# Mutating a helical minibinder against a hydrogenase iron-sulfur subunit

A histidine, able both to pack against nonpolar side chains and to form hydrogen bonds, stands at the edge of a leucine-rich helical patch on the hydrogenase iron-sulfur subunit of Desulfatirhabdium butyrativorans. This patch is the target site for a 67-residue, three-helix minibinder. All structures and effects on binding described here are computed rather than measured.

Target sequence: MHHAPPPRTVVLYCSRGGLSAVEAKAVQDNVHNGPVHLVAMPCSSKVDVSHVLNLLAGGADLVLVLACPEGACRFLVGNVRAEKRIRHIQQLLLSAGIENKRVGLVRGGHFQAQDIVDQIAVHS

Starting binder sequence: PSIEEEAKEFLEILENGSPEEIKEAFKEALKIFLKMIERKEEEEYSELEKEFREVMKNLLKIYLQNQ

Folding the sequences together gives this model.
Amino acid sequence: MHHAPPPRTVVLYCSRGGLSAVEAKAVQDNVHNGPVHLVAMPCSSKVDVSHVLNLLAGGADLVLVLACPEGACRFLVGNVRAEKRIRHIQQLLLSAGIENKRVGLVRGGHFQAQDIVDQIAVHS
Amino acid sequence: PSIEEEAKEFLEILENGSPEEIKEAFKEALKIFLKMIERKEEEEYSELEKEFREVMKNLLKIYLQNQ
């Protein structure tokens, strides 16, 4: 097959200051190689395995989690646990022989739209 | 060990295990899932078994989409 359909991306981000609504819109407008859906969560660092797998099963090719800002997370160890959980999901996908589905977690605090666009490209 | 105990072990490894532990646990998880489907009815599933089923169901759906 010479051409695959464009990859679909879901970005999960923390509503408590991880990415503003204006910046979320800018990400959608500036990723041109496939659709991007951005979903605000009360705490993206609390993402669970079933939710991520459900998104992938529903058609996402990349699930990217923007962790809560470092030092601003109200759940003390949430970013460390979320990063480990995302790595474990990726390992589970690889163990099942699934290579065209990707998951990632980005730490770093207050994201600009271009930062997210760059991260989508890196994880794709 | 019971199906529930085996499912619990898998979910604990997924949360806390090393990459190598997860790889080995995945092989066993497929056997556990098949046993659960074969031997249990929907109303017999504990909440933990329902969580395990959702994980395995989604993984299989993703796997089949990739074939």

In the starting model, binder L14, G17 and I22 surround the histidine, target H88, and binder E15 forms a salt bridge with target R85. The binder's third helix lies across target L53, A57 and I98. Every mutation is in the binder, and each mutant is made from and compared with the running best, initially the starting design.

## 1. L14G + P19F + F26L

L14 in helix 1 packs against target V49, H88 and L92. In helix 2, P19 meets target Q91, and F26 covers target L92, S95 and A96. The mutant is predicted to be damaging and has no reliable docking arrangement. Lost nonpolar bulk at positions 14 and 26 may contribute, but the three effects cannot be separated.

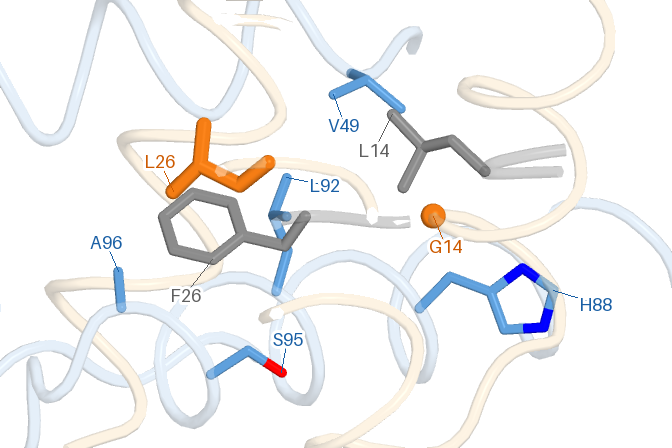
L14G and F26L are overlaid on the earlier pose near target V49, H88, L92 and A96, with old side chains gray, new ones orange and target residues blue. These views use one predicted model apiece and draw its polar contacts as dashes; the text follows the consensus of the predictions, so the two can differ.

## 2. L14F + F26V

Binder L14 and F26 both touch target L92. Enlarging the first while shrinking the second is predicted to be damaging. The binder's placement is uncertain, so contacts cannot show which mutation is responsible.

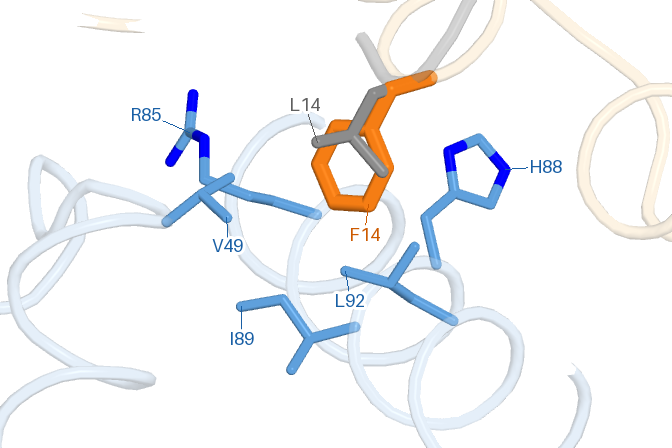
L14F is shown with target V49, R85, H88, I89 and L92.

## 3. L14M

Besides its side-chain packing, binder L14 makes a backbone hydrogen bond to target H88. Methionine here is predicted to be damaging. No dependable complex emerges, though the result suggests that leucine's branched shape matters as well as its hydrophobicity.

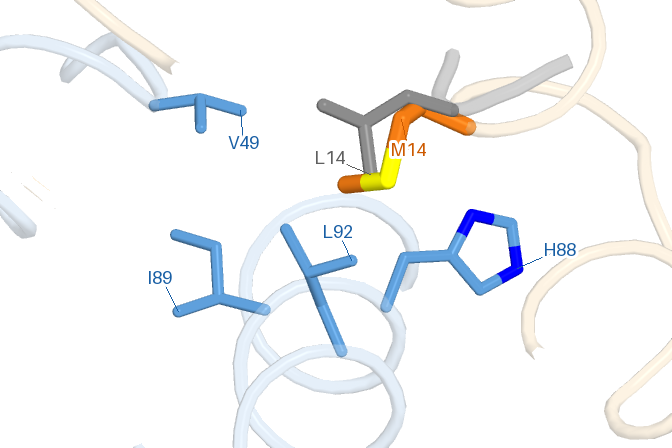
L14M appears beside target V49, H88, I89 and L92.

## 4. F26W

The ring of binder F26 rests on target L92, S95 and A96. Tryptophan is predicted to be advantageous, and the mutant becomes the running best. W26 packs only against target A96, and binder P19 loses target Q91. The larger ring may suit this end of the target helix, but the contacts do not explain the gain.

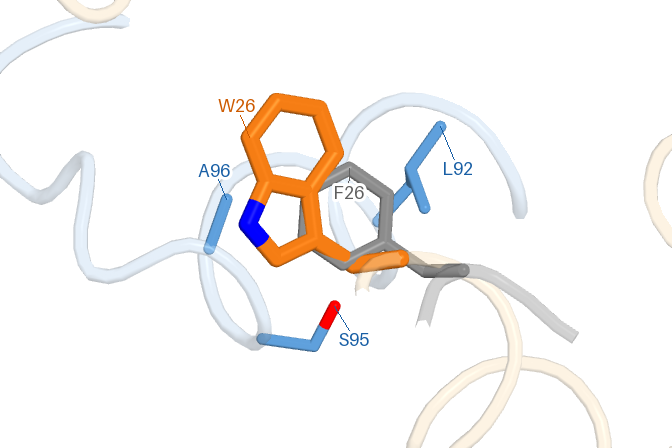
F26W is shown with target L92, S95 and A96.

## 5. K23I

K23 in helix 2 only grazes target S95. Its replacement is predicted to be severely damaging, leaving no trustworthy pose. A flexible, charged side chain may suit this peripheral position better than a branched, nonpolar one.

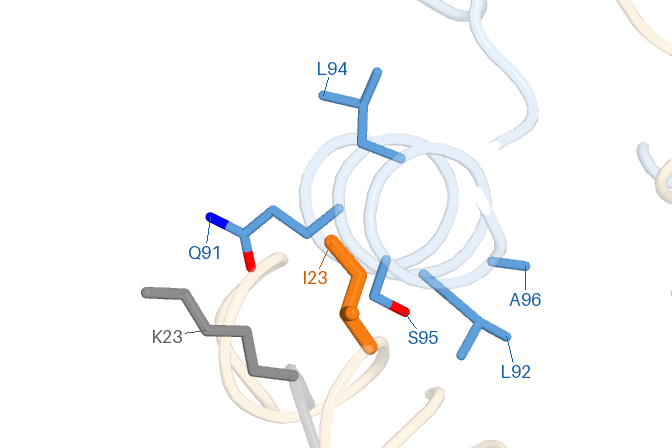
K23I is overlaid on the earlier pose near target Q91, L92, L94, S95 and A96.

## 6. V55I + N58L + Y63R

Along helix 3, V55 now only brushes target S50 and L53, N58 contacts target L53, N54 and A57, and Y63 lies against target I98. The combination is predicted to be strongly advantageous, and all three mutations are carried forward.

I55 packs against target V49 and L53, L58 against target L53 and N54, and R63 retains target I98. Binder P19 regains target Q91, while W26 adds packing with target S95 and a hydrogen bond to its backbone. Better nonpolar coverage of target L53 is a plausible cause, although no single mutation can be credited.

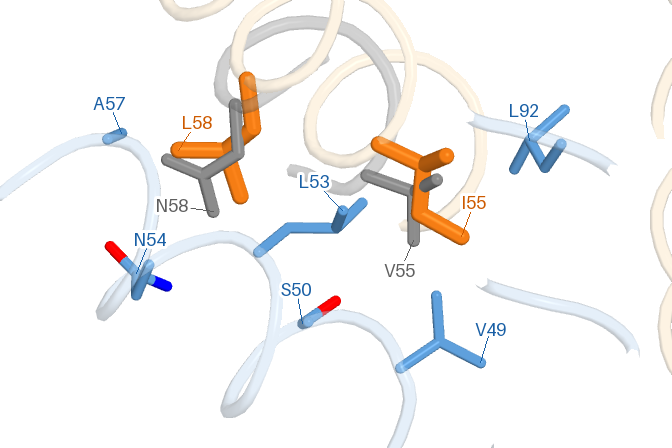
V55I and N58L are shown with target V49, S50, L53, N54 and A57.

## 7. F10L + L58E

F10 in helix 1 touches target L92, and binder L58 touches target L53 and N54. This pair is predicted to be highly damaging, and the binder cannot be placed reliably. A charge beside target L53 may be costly, as may the loss of the aromatic ring.

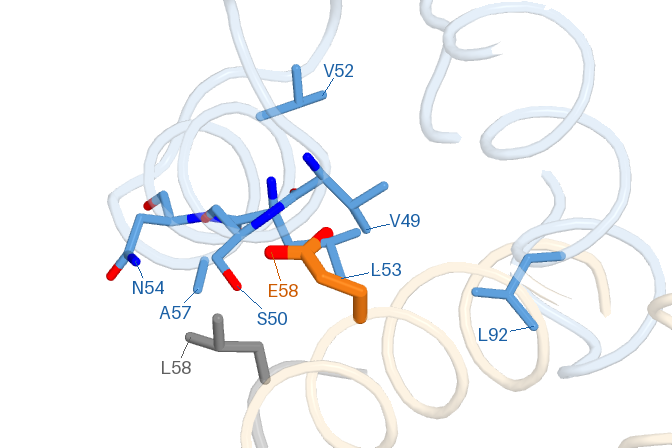
L58E is overlaid on the earlier pose near target S50, L53, N54 and A57.

## 8. R39K + L58I + R63K

R39 in helix 2 has no persistent target contact, whereas L58 meets target L53 and N54, and R63 meets target I98. Together, these conservative mutations are predicted to be severely damaging. I58 adds target S50 and K63 adds a hydrogen bond to the target A96 backbone, but binder I62 loses target L53. Isoleucine's branching near the backbone may disturb the packing of helix 3.

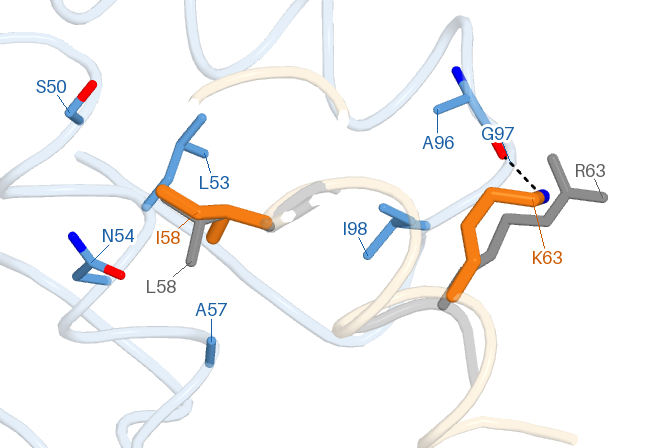
L58I and R63K appear with target S50, L53, N54, A96 and I98.

## 9. I22T + L59F

I22 in helix 2 sits among target H88, Q91 and L92, while L59 in helix 3 bridges target L53 and L92. The mutant is predicted to be strongly damaging. F59 additionally reaches target L93, but T22 keeps only target Q91. Binder E15 loses a salt bridge, by now made with target R81, P19 loses its packing, and W26 its hydrogen bond. Shrinking one central side chain while enlarging another may tilt the binder.

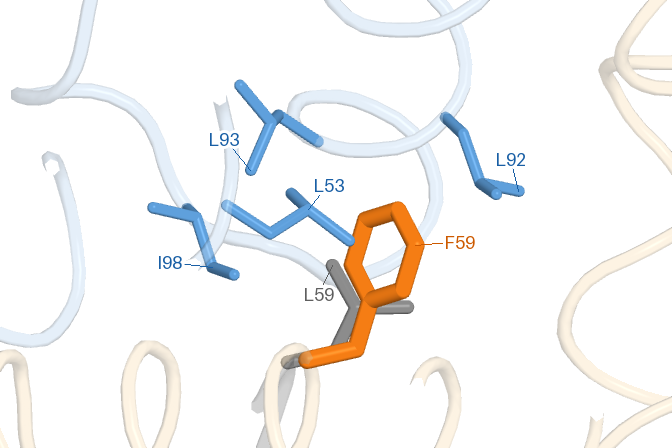
L59F is shown with target L53, L92, L93 and I98.

## 10. I22Q + K61R + I62L

Binder I22 contacts target H88, Q91 and L92. In helix 3, K61 touches target A57, and I62 nestles among target L53, L56, A57, I98 and K101. Changing all three is predicted to be highly damaging, with no credible pose. Polarity at position 22 or altered branching at 62 could be responsible.

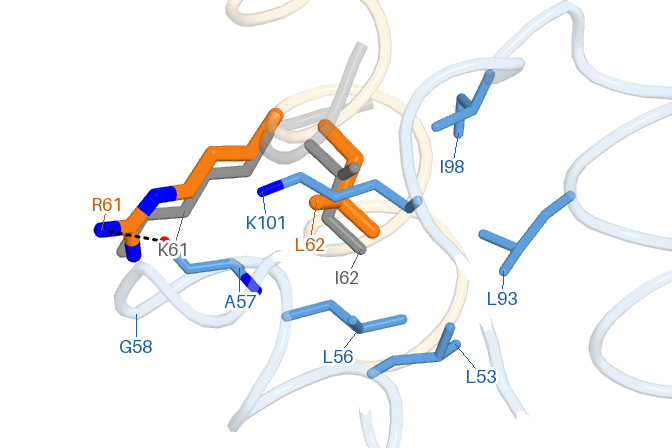
K61R and I62L appear with target L53, L56, A57, I98 and K101.

## 11. N16Q + Q65W

N16, ending helix 1, lightly touches target K84 and H88. Q65 in helix 3 packs against target A57 and hydrogen-bonds to its backbone. The pair is predicted to be severely damaging. Q16 keeps its marginal contacts, whereas W65 has no stable partner, making the lost A57 interactions the likelier cause.

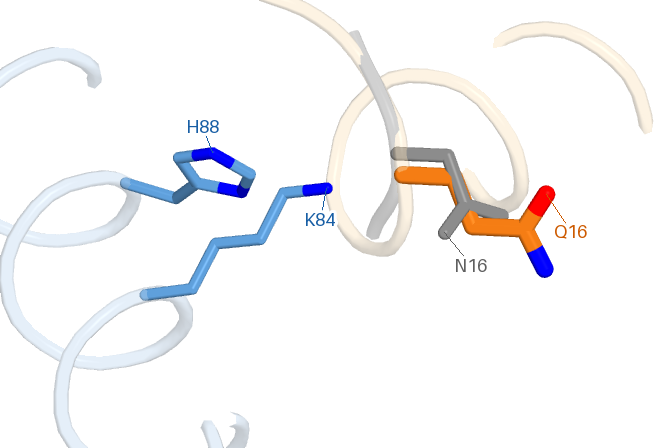
N16Q is shown with target K84 and H88.

## 12. N16R + L58Y

Binder N16 skims target K84 and H88, and L58 covers target L53 and N54. These mutations are predicted to be strongly damaging. Neither new residue holds a target contact, and the binder loses the E15 salt bridge, the W26 hydrogen bond and I62's contact with target L53. Tyrosine may be too large for the space that leucine fills.

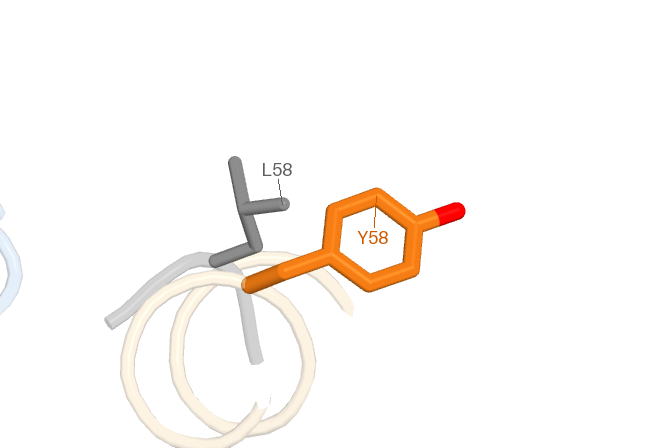
L58Y is shown with the old binder overlaid on the new pose and no target residue near enough to draw.

## 13. L14F

Binder L14 still lies against target V49, H88 and L92. Phenylalanine alone is predicted to be highly damaging. F14 keeps those contacts and adds target I89, but binder E15 loses its salt bridge with target R81. The ring may displace the end of helix 1, so an added contact need not mean a better fit.

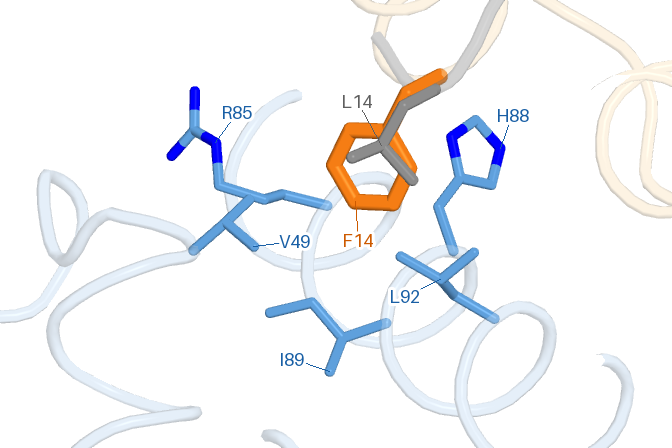
L14F appears among target V49, R85, H88, I89 and L92.

## 14. L14H

The same leucine, spanning target V49, H88 and L92, becomes histidine. The change is predicted to be severely damaging. H14 no longer reaches target V49, and the backbone hydrogen bonds from binder positions 14 and 17 to target H88 disappear, along with the E15 salt bridge and P19 packing. A polar ring probably matches this nonpolar surface poorly.

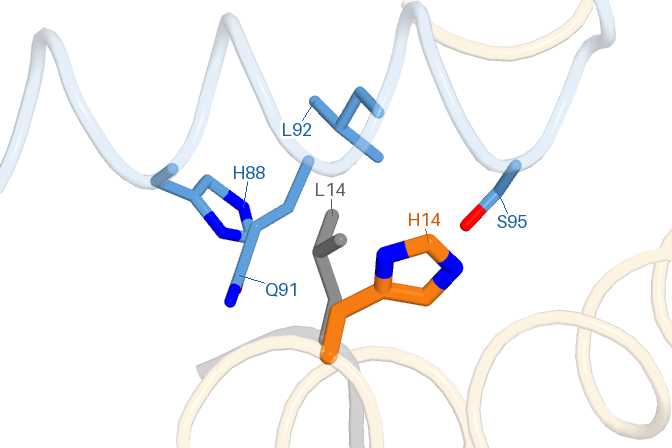
L14H is shown near target H88, Q91, L92 and S95, with the old binder overlaid on the new pose.

## 15. F10Y + I22H

Binder F10 and I22 share target L92, and I22 also meets target H88 and Q91. The mutant is predicted to be strongly damaging. Y10 and the H22 backbone hydrogen-bond to target S95, while binder I55 and L59 gain target L92 and A96, respectively. However, H22 leaves target H88 and L92, L14 loses target V49 and its hydrogen bond, and the E15 salt bridge breaks. The polar groups may draw the binder out of register.

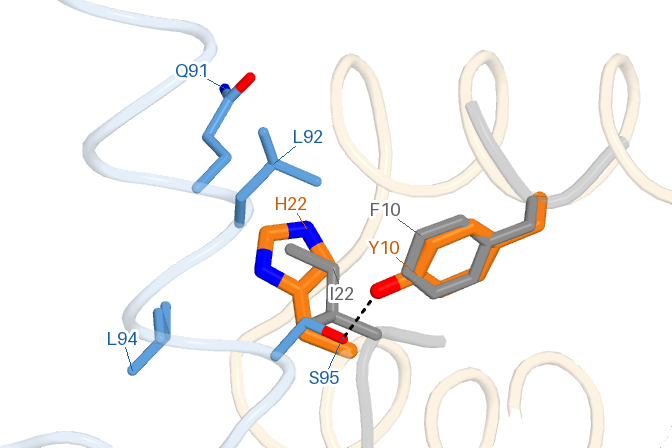
F10Y and I22H appear near target Q91, L92, L94 and S95, with the old binder overlaid on the new pose.

## 16. I13A + E20Q

Neither I13 in helix 1 nor E20 in helix 2 consistently touches the target. The pair is predicted to be advantageous and joins the running best. A13 and Q20 also lack lasting contacts, but binder N16 gains a hydrogen bond to target K84. The effect is probably indirect, perhaps through helix packing or the removal of a negative charge.

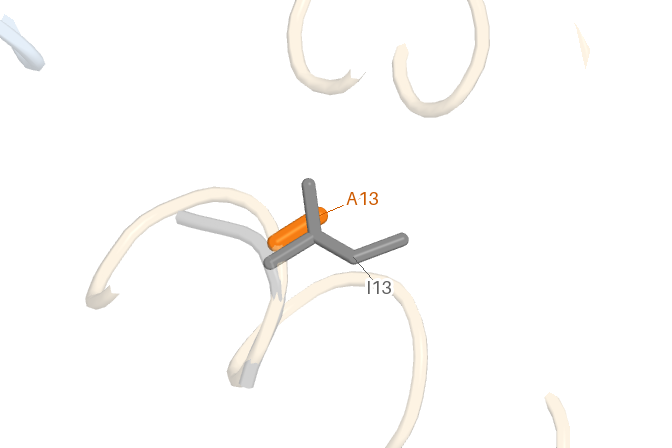
I13A is shown with no target residue near enough to draw.

## 17. E15D + P19Q + E54L

Binder E15 now makes backbone hydrogen bonds to target K84 and H88, and P19 rests on target Q91. Binder E54 in helix 3 grazes target S50 and N54. The mutant is predicted to be tolerated, with essentially no change, and is not carried forward. D15 keeps only the H88 bond, Q19 retains target Q91, L54 packs against target S50, and binder Q65 loses its packing with target A57. Small gains and losses may cancel.

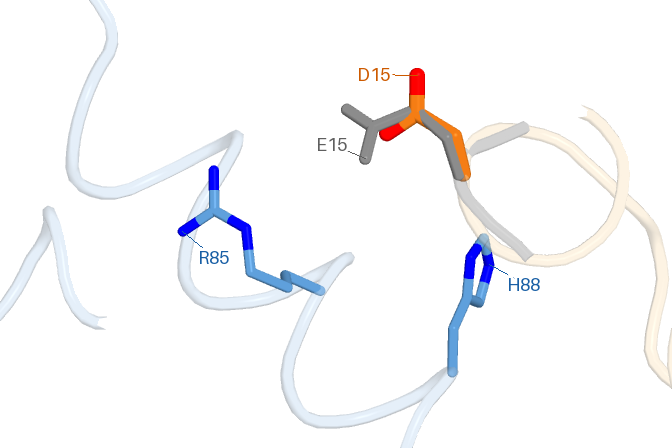
E15D is shown with target R85 and H88.

## 18. L14F + E15N + K61F

Binder L14 and E15 both engage target H88, while K61 leans on target A57. This combination is predicted to be highly damaging and yields no reliable complex. L14F may be sufficient to explain it, given its effect alone in mutant 13.

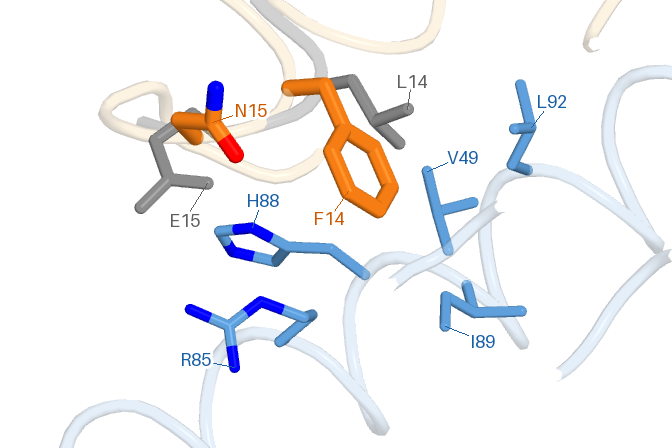
L14F and E15N appear with target V49, R85, H88, I89 and L92.

## 19. G17L + I62W

G17, in the binder's first loop, makes a backbone hydrogen bond to target H88, and I62 sits among target L53, L56, A57, I98 and K101. Enlarging both is predicted to be severely damaging, and the binding mode is unresolved. The turn may need glycine's flexibility, or tryptophan may overfill the space around position 62.

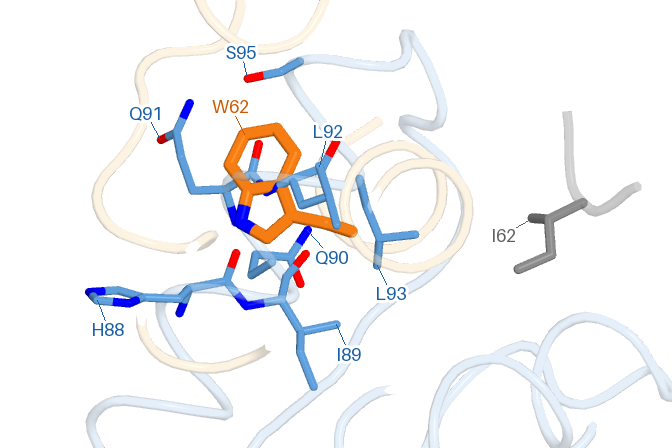
I62W is overlaid on the earlier pose, with target H88, I89, Q91, L92, L93 and S95 drawn.

## The best design

The best design is mutant 16, which carries I13A + E20Q + F26W + V55I + N58L + Y63R. This set is predicted to be strongly advantageous relative to the start, and its interface is modelled with confidence.

Final binder sequence: PSIEEEAKEFLEALENGSPQEIKEAWKEALKIFLKMIERKEEEEYSELEKEFREIMKLLLKIRLQNQ

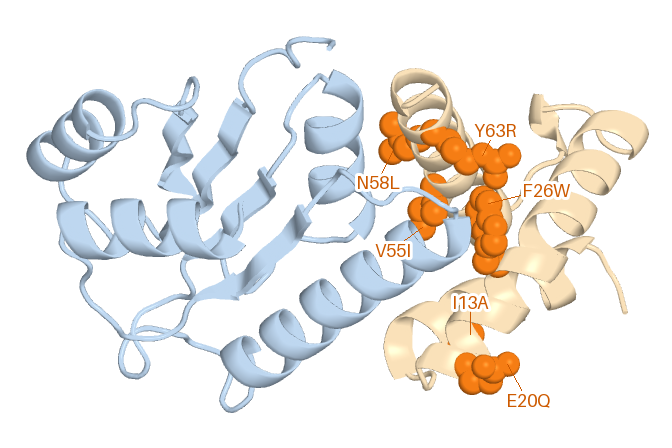
The final complex is shown with the target pale blue, the binder pale orange and side chains that differ from the start as orange spheres.

## What the target wants from a binder

The predictions favor closely fitted nonpolar side chains over target V49, L53 and L92. Binder L14, I22, I55, L58, L59 and I62 supply this aliphatic surface, with F10 alongside. Leucine at position 14 outperforms methionine, phenylalanine and histidine in single mutants. At position 26, beside target S95 and A96, tryptophan is preferred to phenylalanine. Preferences at the other central positions rest on combined mutations and are less certain.

Polar contacts frame this center. The favored model has backbone hydrogen bonds from binder L14, E15 and G17 to target H88, and hydrogen bonds from binder N16, Q65 and N66 to target K84, the A57 backbone and N100, respectively. The long, charged side chains of binder K61 and R63 pack against target A57 and I98.

The predictions disfavor isoleucine in place of binder K23. They also disfavor mutants that include a polar residue at 22, glutamate, isoleucine or tyrosine in place of L58, or greater bulk at 17, 59, 62 or 65. Overall, they favor keeping the fit around target H88 and L53 over adding contacts at its expense.